Design review of a minibinder against a Halococcus DNA-binding protein

The target is a DNA-binding protein from Halococcus, or possibly one domain of it. The site combines a helical stretch near its C-terminus with a proline-rich segment near its N-terminus.

Target sequence: MSVNDYSDTGDESMLDTPDGPRPLVDLTGFQRDILFVLISLDGSNPSGTDVKRHLRETYGEAINHGRLYQNLRDLVDDGLVEKRPVDGRTNAYRVSPAARDRLESHTAWGECCLLALETEGTGRDGG

Starting binder, 65 residues in three helices: PLSDDEIARRLARELRRAVERGASGEELREVVRESLRRNPRKYSAAFAERLGHLLFFARKAIRAR

A model of the two together, with the target as the first chain:
Amino acid sequence: MSVNDYSDTGDESMLDTPDGPRPLVDLTGFQRDILFVLISLDGSNPSGTDVKRHLRETYGEAINHGRLYQNLRDLVDDGLVEKRPVDGRTNAYRVSPAARDRLESHTAWGECCLLALETEGTGRDGG
Amino acid sequence: PLSDDEIARRLARELRRAVERGASGEELREVVRESLRRNPRKYSAAFAERLGHLLFFARKAIRAR
Repeated sequence: MSVNDYSDTGDESMLDTPDGPRPLVDLTGFQRDILFVLISLDGSNPSGTDVKRHLRETYGEAINHGRLYQNLRDLVDDGLVEKRPVDGRTNAYRVSPAARDRLESHTAWGECCLLALETEGTGRDGG
Repeated sequence: PLSDDEIARRLARELRRAVERGASGEELREVVRESLRRNPRKYSAAFAERLGHLLFFARKAIRAR
């Protein structure tokens, strides 16, 4: 089987899907983890303290307060997280609709990477 | 043998038709898996991202009544 065949450009007009939302490749791992935590807490109006606690549970170690809140601020400034006051000292956070789409695109990308890996192993070792 | 572009184009059609037939999000993932199994090779990272977009849009179509 040749992997260096024709470029099949342009003659299959049935590929109508536009480019999707960019995966979260411009975020740090910590920022992506914040988004996942906010998604998992969606509907409970999570505070920064709630996010901190859940990250601690996930990481198995304390989360630096300044690091967390600076990253929340950065995500809000970038339009990926929405901040809403709950009372005079507490804010609730949630993933914006645009960021949710990007997060879904990012996970679909990861799924397809793993599915593609399966095909590399079907015919030969390391091939 | 099919090129990567032709695989992607056929997969886009297969995903669209699966959505029209009422496929679940899990069934859409299986459509991708079977398409790649029919065309085993080493796929680039760029192509995997393209597949990710196809899957994303198909799943979004399920949720959009």

Every structure and binding effect described here comes from computational prediction rather than experiment.

In the starting model, binder helix 3 runs along target Ala108, Cys112 and Cys113, reaches the loop from Thr17 to Pro23, and forms salt bridges with Asp101, Glu104 and Glu111. Helix 2 covers target Leu115 and Ala116, while helix 1 lies near target Met14 and Leu15. Each trial makes a mutation in the template, the best design so far.

1. L51W ranks worse than the starting design. Binder Leu51, in helix 3, rests against target Cys112. Tryptophan keeps that contact, but the pose shifts: binder Leu54 meets target Leu15, and binder Lys42 leaves target Glu120. The broad indole ring may not fit here without moving the binder, and the template keeps leucine.

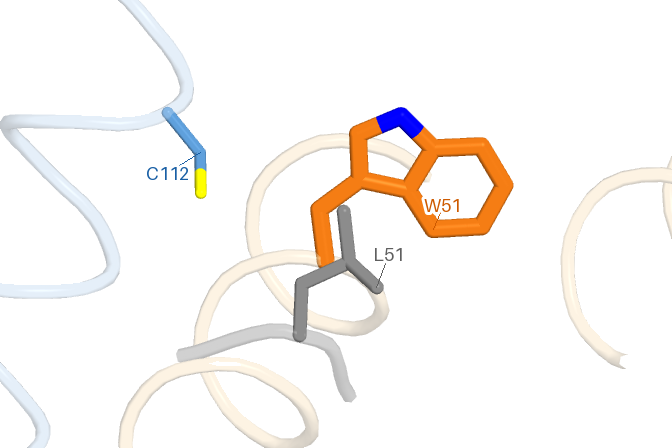
L51W beside target Cys112, with the old side chain in gray, the new one in orange and the target in blue. These views use one predicted model apiece and draw its polar contacts as dashes; the description keeps to bonds found in a majority of the models.

2. R9E leaves the ranking about the same. Binder Arg9, in helix 1, leans on target Leu15, whereas glutamate finds no lasting partner. Neither that contact nor the positive charge appears to matter much, and the template is unchanged.

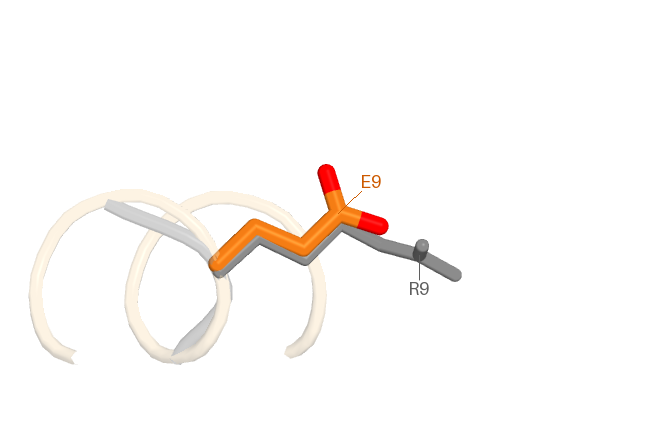
R9E, with the old binder overlaid on the new pose and no target residue near enough to draw.

3. With R37K, predicted binding holds steady. Arginine and lysine at this helix 2 position both only graze target Thr119. The swap preserves the charge and the marginal contact, so it offers little that is new and is not adopted.

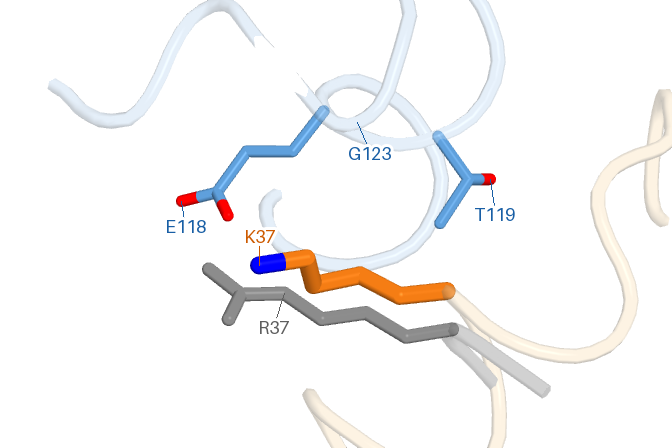
R37K with target Glu118, Thr119 and Gly123.

4. P1M makes no appreciable difference in silico. Neither proline nor methionine at the binder's N-terminus stays in touch with the target, so the more flexible hydrophobic side chain has no target surface to cover. Pro1 remains.

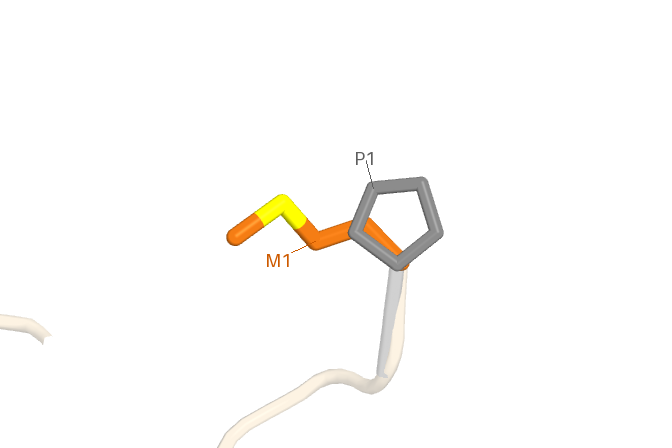
P1M, with the old binder overlaid on the new pose and no target residue within drawing range.

5. F57Q ranks level with the template. Binder Phe57, in helix 3, lies over target Pro18, Asp19 and Gly20. Glutamine gives up these contacts, and binder His53 also loses its packing against target Gly20. The aromatic cover on this loop seems dispensable, although the mutation brings no gain and is dropped.

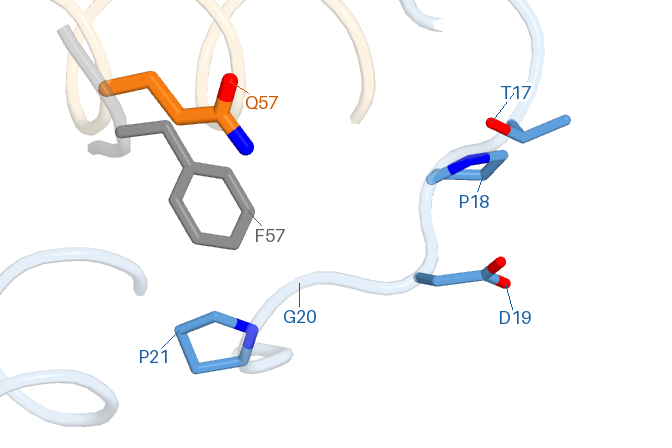
F57Q beside the target loop from Thr17 to Pro21.

6. A48L is predicted to improve binding. Binder Ala48, in helix 3, touches target Cys113, and the longer leucine reaches Ala116 as well. Elsewhere, binder Arg50 meets target Thr17 and binder Lys42 parts from target Glu120. Leucine probably fills space that a methyl group leaves open over these small, largely nonpolar residues. The mutant becomes the template.

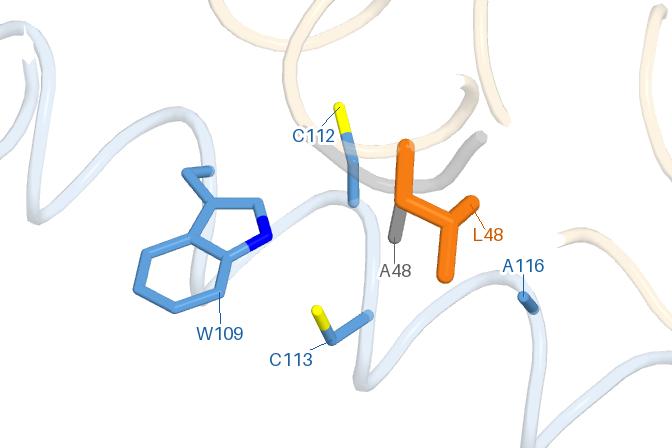
A48L with target Trp109, Cys112, Cys113 and Ala116.

7. F57W has little effect on the modelled interface. Tryptophan keeps phenylalanine's contact with target Gly20 and hydrogen-bonds to the backbone of Asp19, but no longer covers Pro18. Binder Arg37 also slips off target Thr119. A hydrogen bond at an exposed loop competes with water, which may limit its worth. Phe57 stays.

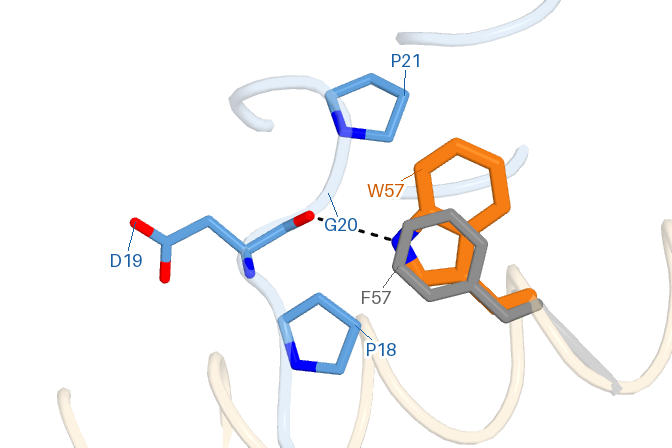
F57W with target Pro18, Asp19, Gly20 and Pro21.

8. R16Q performs on a par with the template in silico. Binder Arg16, in helix 1, hydrogen-bonds to the backbone of target Met14 in the starting design, but has no stable partner in the current template. Glutamine has none either, and binder Arg37 loses its contact with target Thr119. The charge at position 16 appears unimportant, and the mutation is set aside.

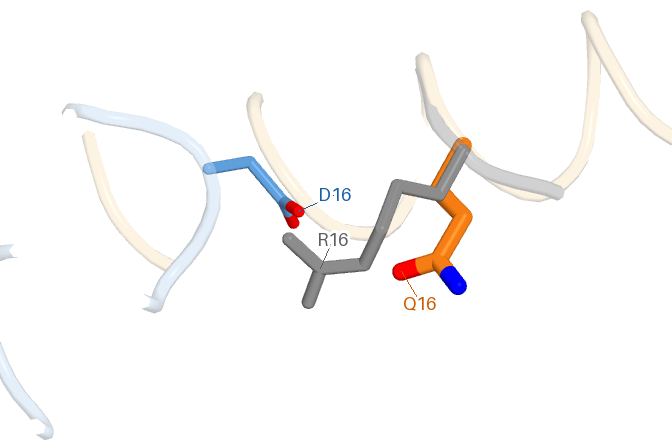
R16Q near target Asp16.

9. With L51F, the modelled interface improves. Phenylalanine sits against target Cys112 just as leucine does, so the new contacts arise elsewhere. Binder Ala45 and Glu49 settle against target Trp109, with Ala45 adding a backbone hydrogen bond, while binder Arg50 leaves target Thr17. A flat ring suits a sulfur-containing neighbour and may seat helix 3 better, without the extra bulk of tryptophan. That comparison is tentative, since L51W was tested without Leu48. The template now carries A48L+L51F.

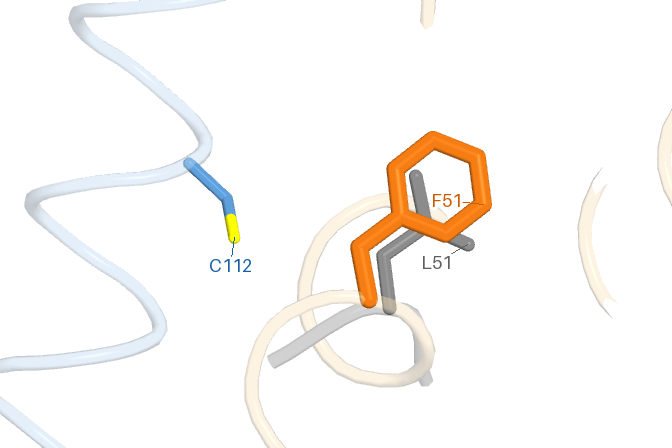
L51F beside target Cys112.

10. F56A is predicted to impair binding. Binder Phe56, in helix 3, spans target Pro21, Asp101, Glu104 and Ser105, linking the loop and helical parts of the site. Alanine merely brushes Glu104, Ser105 and Ala108. Binder Ala45 loses its packing against target Trp109, and binder Phe57 moves off target Asp19 and Gly20. New contacts with target Met14 and Leu15 do not compensate, suggesting that the ring anchors this part of the helix. Phe56 is retained.

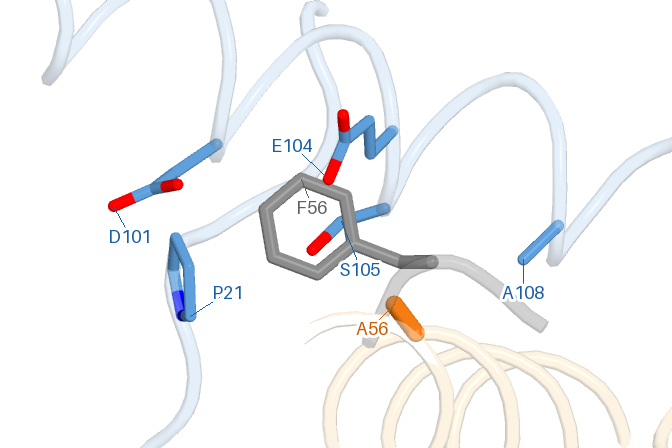
F56A with target Pro21, Asp101, Glu104, Ser105 and Ala108.

11. R37K, tried on the updated template, again ranks about the same. Lysine makes fuller contact with target Thr119 than arginine does, while binder Ala45 loses its packing against target Trp109. Either basic side chain seems adequate at this edge of the site, and Arg37 stays.

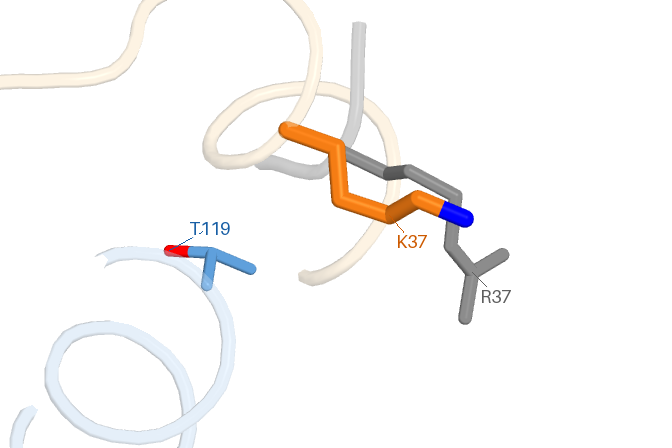
R37K beside target Thr119.

12. Repeating R9E leaves predicted binding essentially unchanged. Binder Arg9 now touches target Asp16, without a salt bridge, and glutamate lies against target Leu15 instead. Binder Glu49 loses contact with target Trp109. Tolerance of charge reversal in both backgrounds argues against an important electrostatic role, and the template stands.

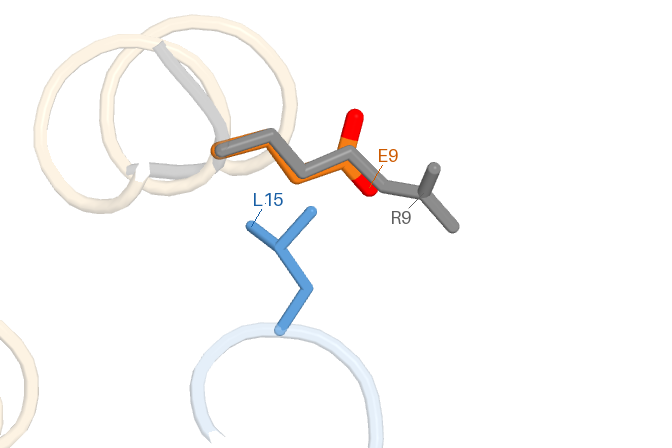
R9E near target Leu15, with the old binder overlaid on the new pose.

13. L36W is predicted to diminish binding sharply. Binder Leu36, in helix 2, fits against target Leu115 and Ala116. Tryptophan leaves Leu115 and spreads across Cys112, Ala116 and Thr119. Binder Leu48 loses target Ala116, and binder Ala45 loses both its packing and its hydrogen bond with target Trp109. The indole probably crowds the space that Leu48 fills and unseats the start of helix 3. The mutation is rejected.

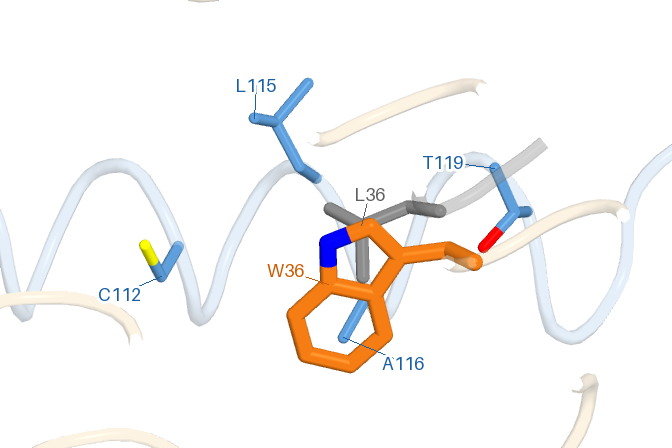
L36W with target Cys112, Leu115, Ala116 and Thr119.

14. A8V neither gains nor loses in the ranking. Binder Ala8, in helix 1, only skims target Thr17, and valine makes no persistent contact. The added nonpolar bulk apparently finds no pocket to fill, so alanine is kept.

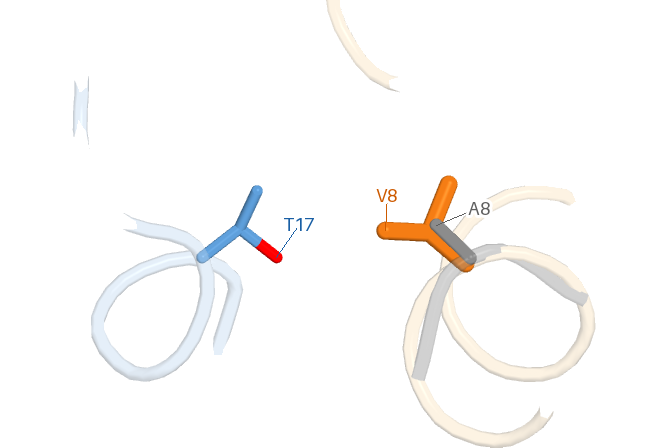
A8V near target Thr17, with the old binder overlaid on the new pose.

15. L54F matches the template in silico. Binder Leu54, in helix 3, has only a glancing contact with target Thr17, and phenylalanine does not settle on the target. Binder Glu49 also comes away from target Trp109. Unlike position 51, this position seems too peripheral to benefit from a ring. Leucine remains.

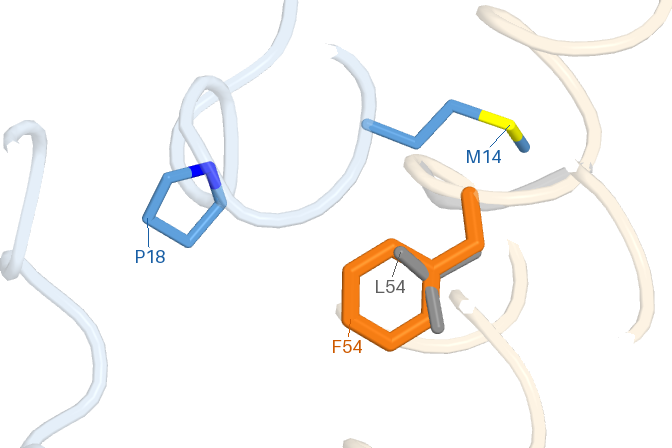
L54F near target Met14 and Pro18, with the old binder overlaid on the new pose.

16. H53T has no clear effect on predicted binding. Binder His53, in helix 3, lies against target Gly20 and hydrogen-bonds to the backbone of Pro21. The shorter threonine loses that bond and scarcely reaches Gly20, while binder Arg50 regains target Thr17. As at position 57, a hydrogen bond to this loop seems to add little. The mutation is not carried forward.

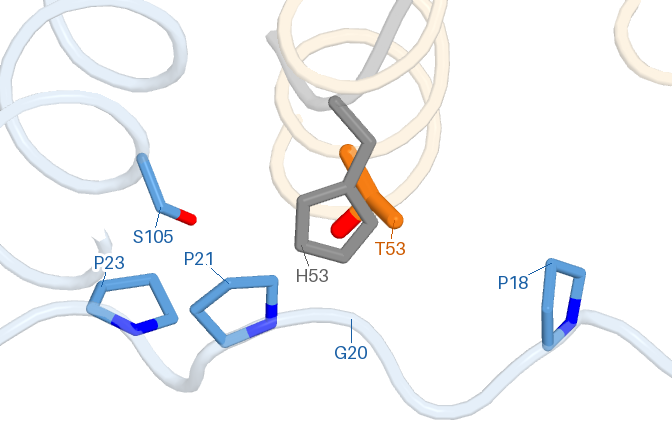
H53T with target Pro18, Gly20, Pro21, Pro23 and Ser105.

17. R29N ranks alongside the template. Binder Arg29, in helix 2, forms a salt bridge with target Glu111 and touches Leu115, whereas asparagine keeps only a simple contact with Glu111. Binder Ala45 and Glu49 lose their packing against target Trp109. Meanwhile, binder Leu55 meets target Cys112 and binder Lys60 pairs with target Glu104, gains that may offset the losses. The template keeps Arg29.

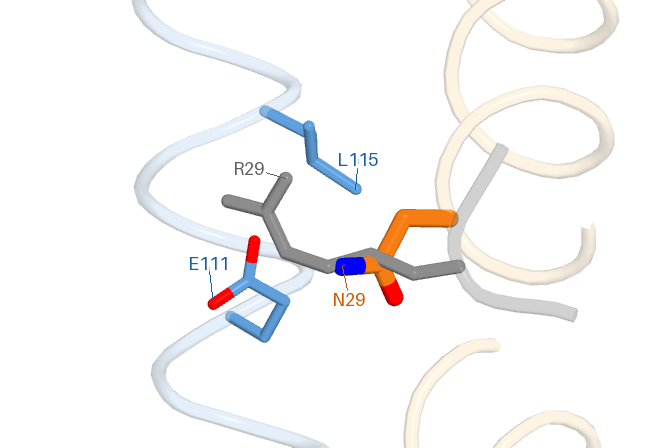
R29N with target Glu111 and Leu115.

18. Under R50T, the modelled interface neither improves nor deteriorates appreciably. Binder Arg50, in helix 3, just reaches target Thr17, and threonine makes no lasting contact. Binder Ala45 and Glu49 again lose their packing against target Trp109, which suggests that this packing alone does not explain the benefit of L51F. The mutation is not kept.

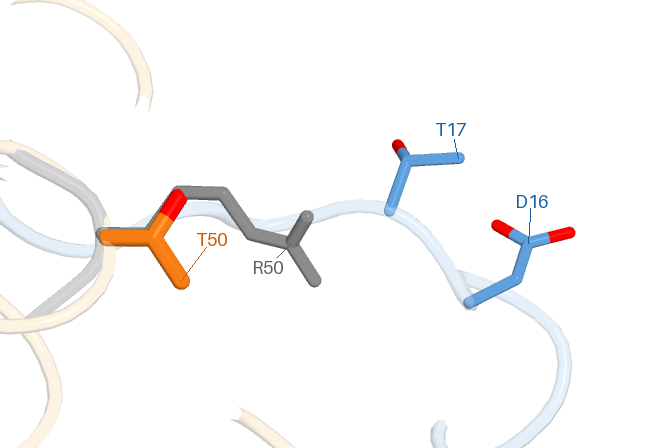
R50T near target Asp16 and Thr17.

The best design overall is A48L+L51F, from trial 9. It ranks far better than the starting design, and its interface is predicted with confidence.

Final sequence: PLSDDEIARRLARELRRAVERGASGEELREVVRESLRRNPRKYSAAFLERFGHLLFFARKAIRAR

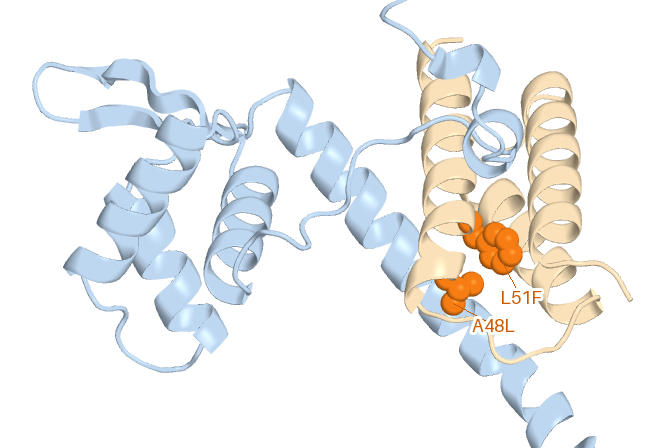
The final complex, with the target in pale blue, the binder in pale orange and the A48L and L51F side chains as orange spheres.

The predictions favor a binder with closely fitted hydrophobic side chains over target Cys112, Cys113, Leu115 and Ala116. That means leucine rather than alanine at binder position 48, phenylalanine at 51 and leucine at 36. They also favor keeping the ring of binder Phe56 between target Pro21 and the helix bearing Asp101, Glu104 and Ser105. Tryptophan at 36 or 51 and alanine at 56 are the choices to avoid.

Around this core, binder Val32 and Leu55 add nonpolar contacts, and Arg33, Arg59, Lys60 and Arg63 pair with target Glu118, Glu111, Asp101 and Glu104, respectively. These look sensible to keep, but none is tested by mutation, and the salt bridge from binder Arg29 can be lost at no net predicted cost. The mutations tried in helix 1, at positions 1 and 37, and at the loop-facing positions 50, 53, 54 and 57 barely move the ranking. In these models, the target responds most to side-chain size and shape at binder positions 36, 48, 51 and 56.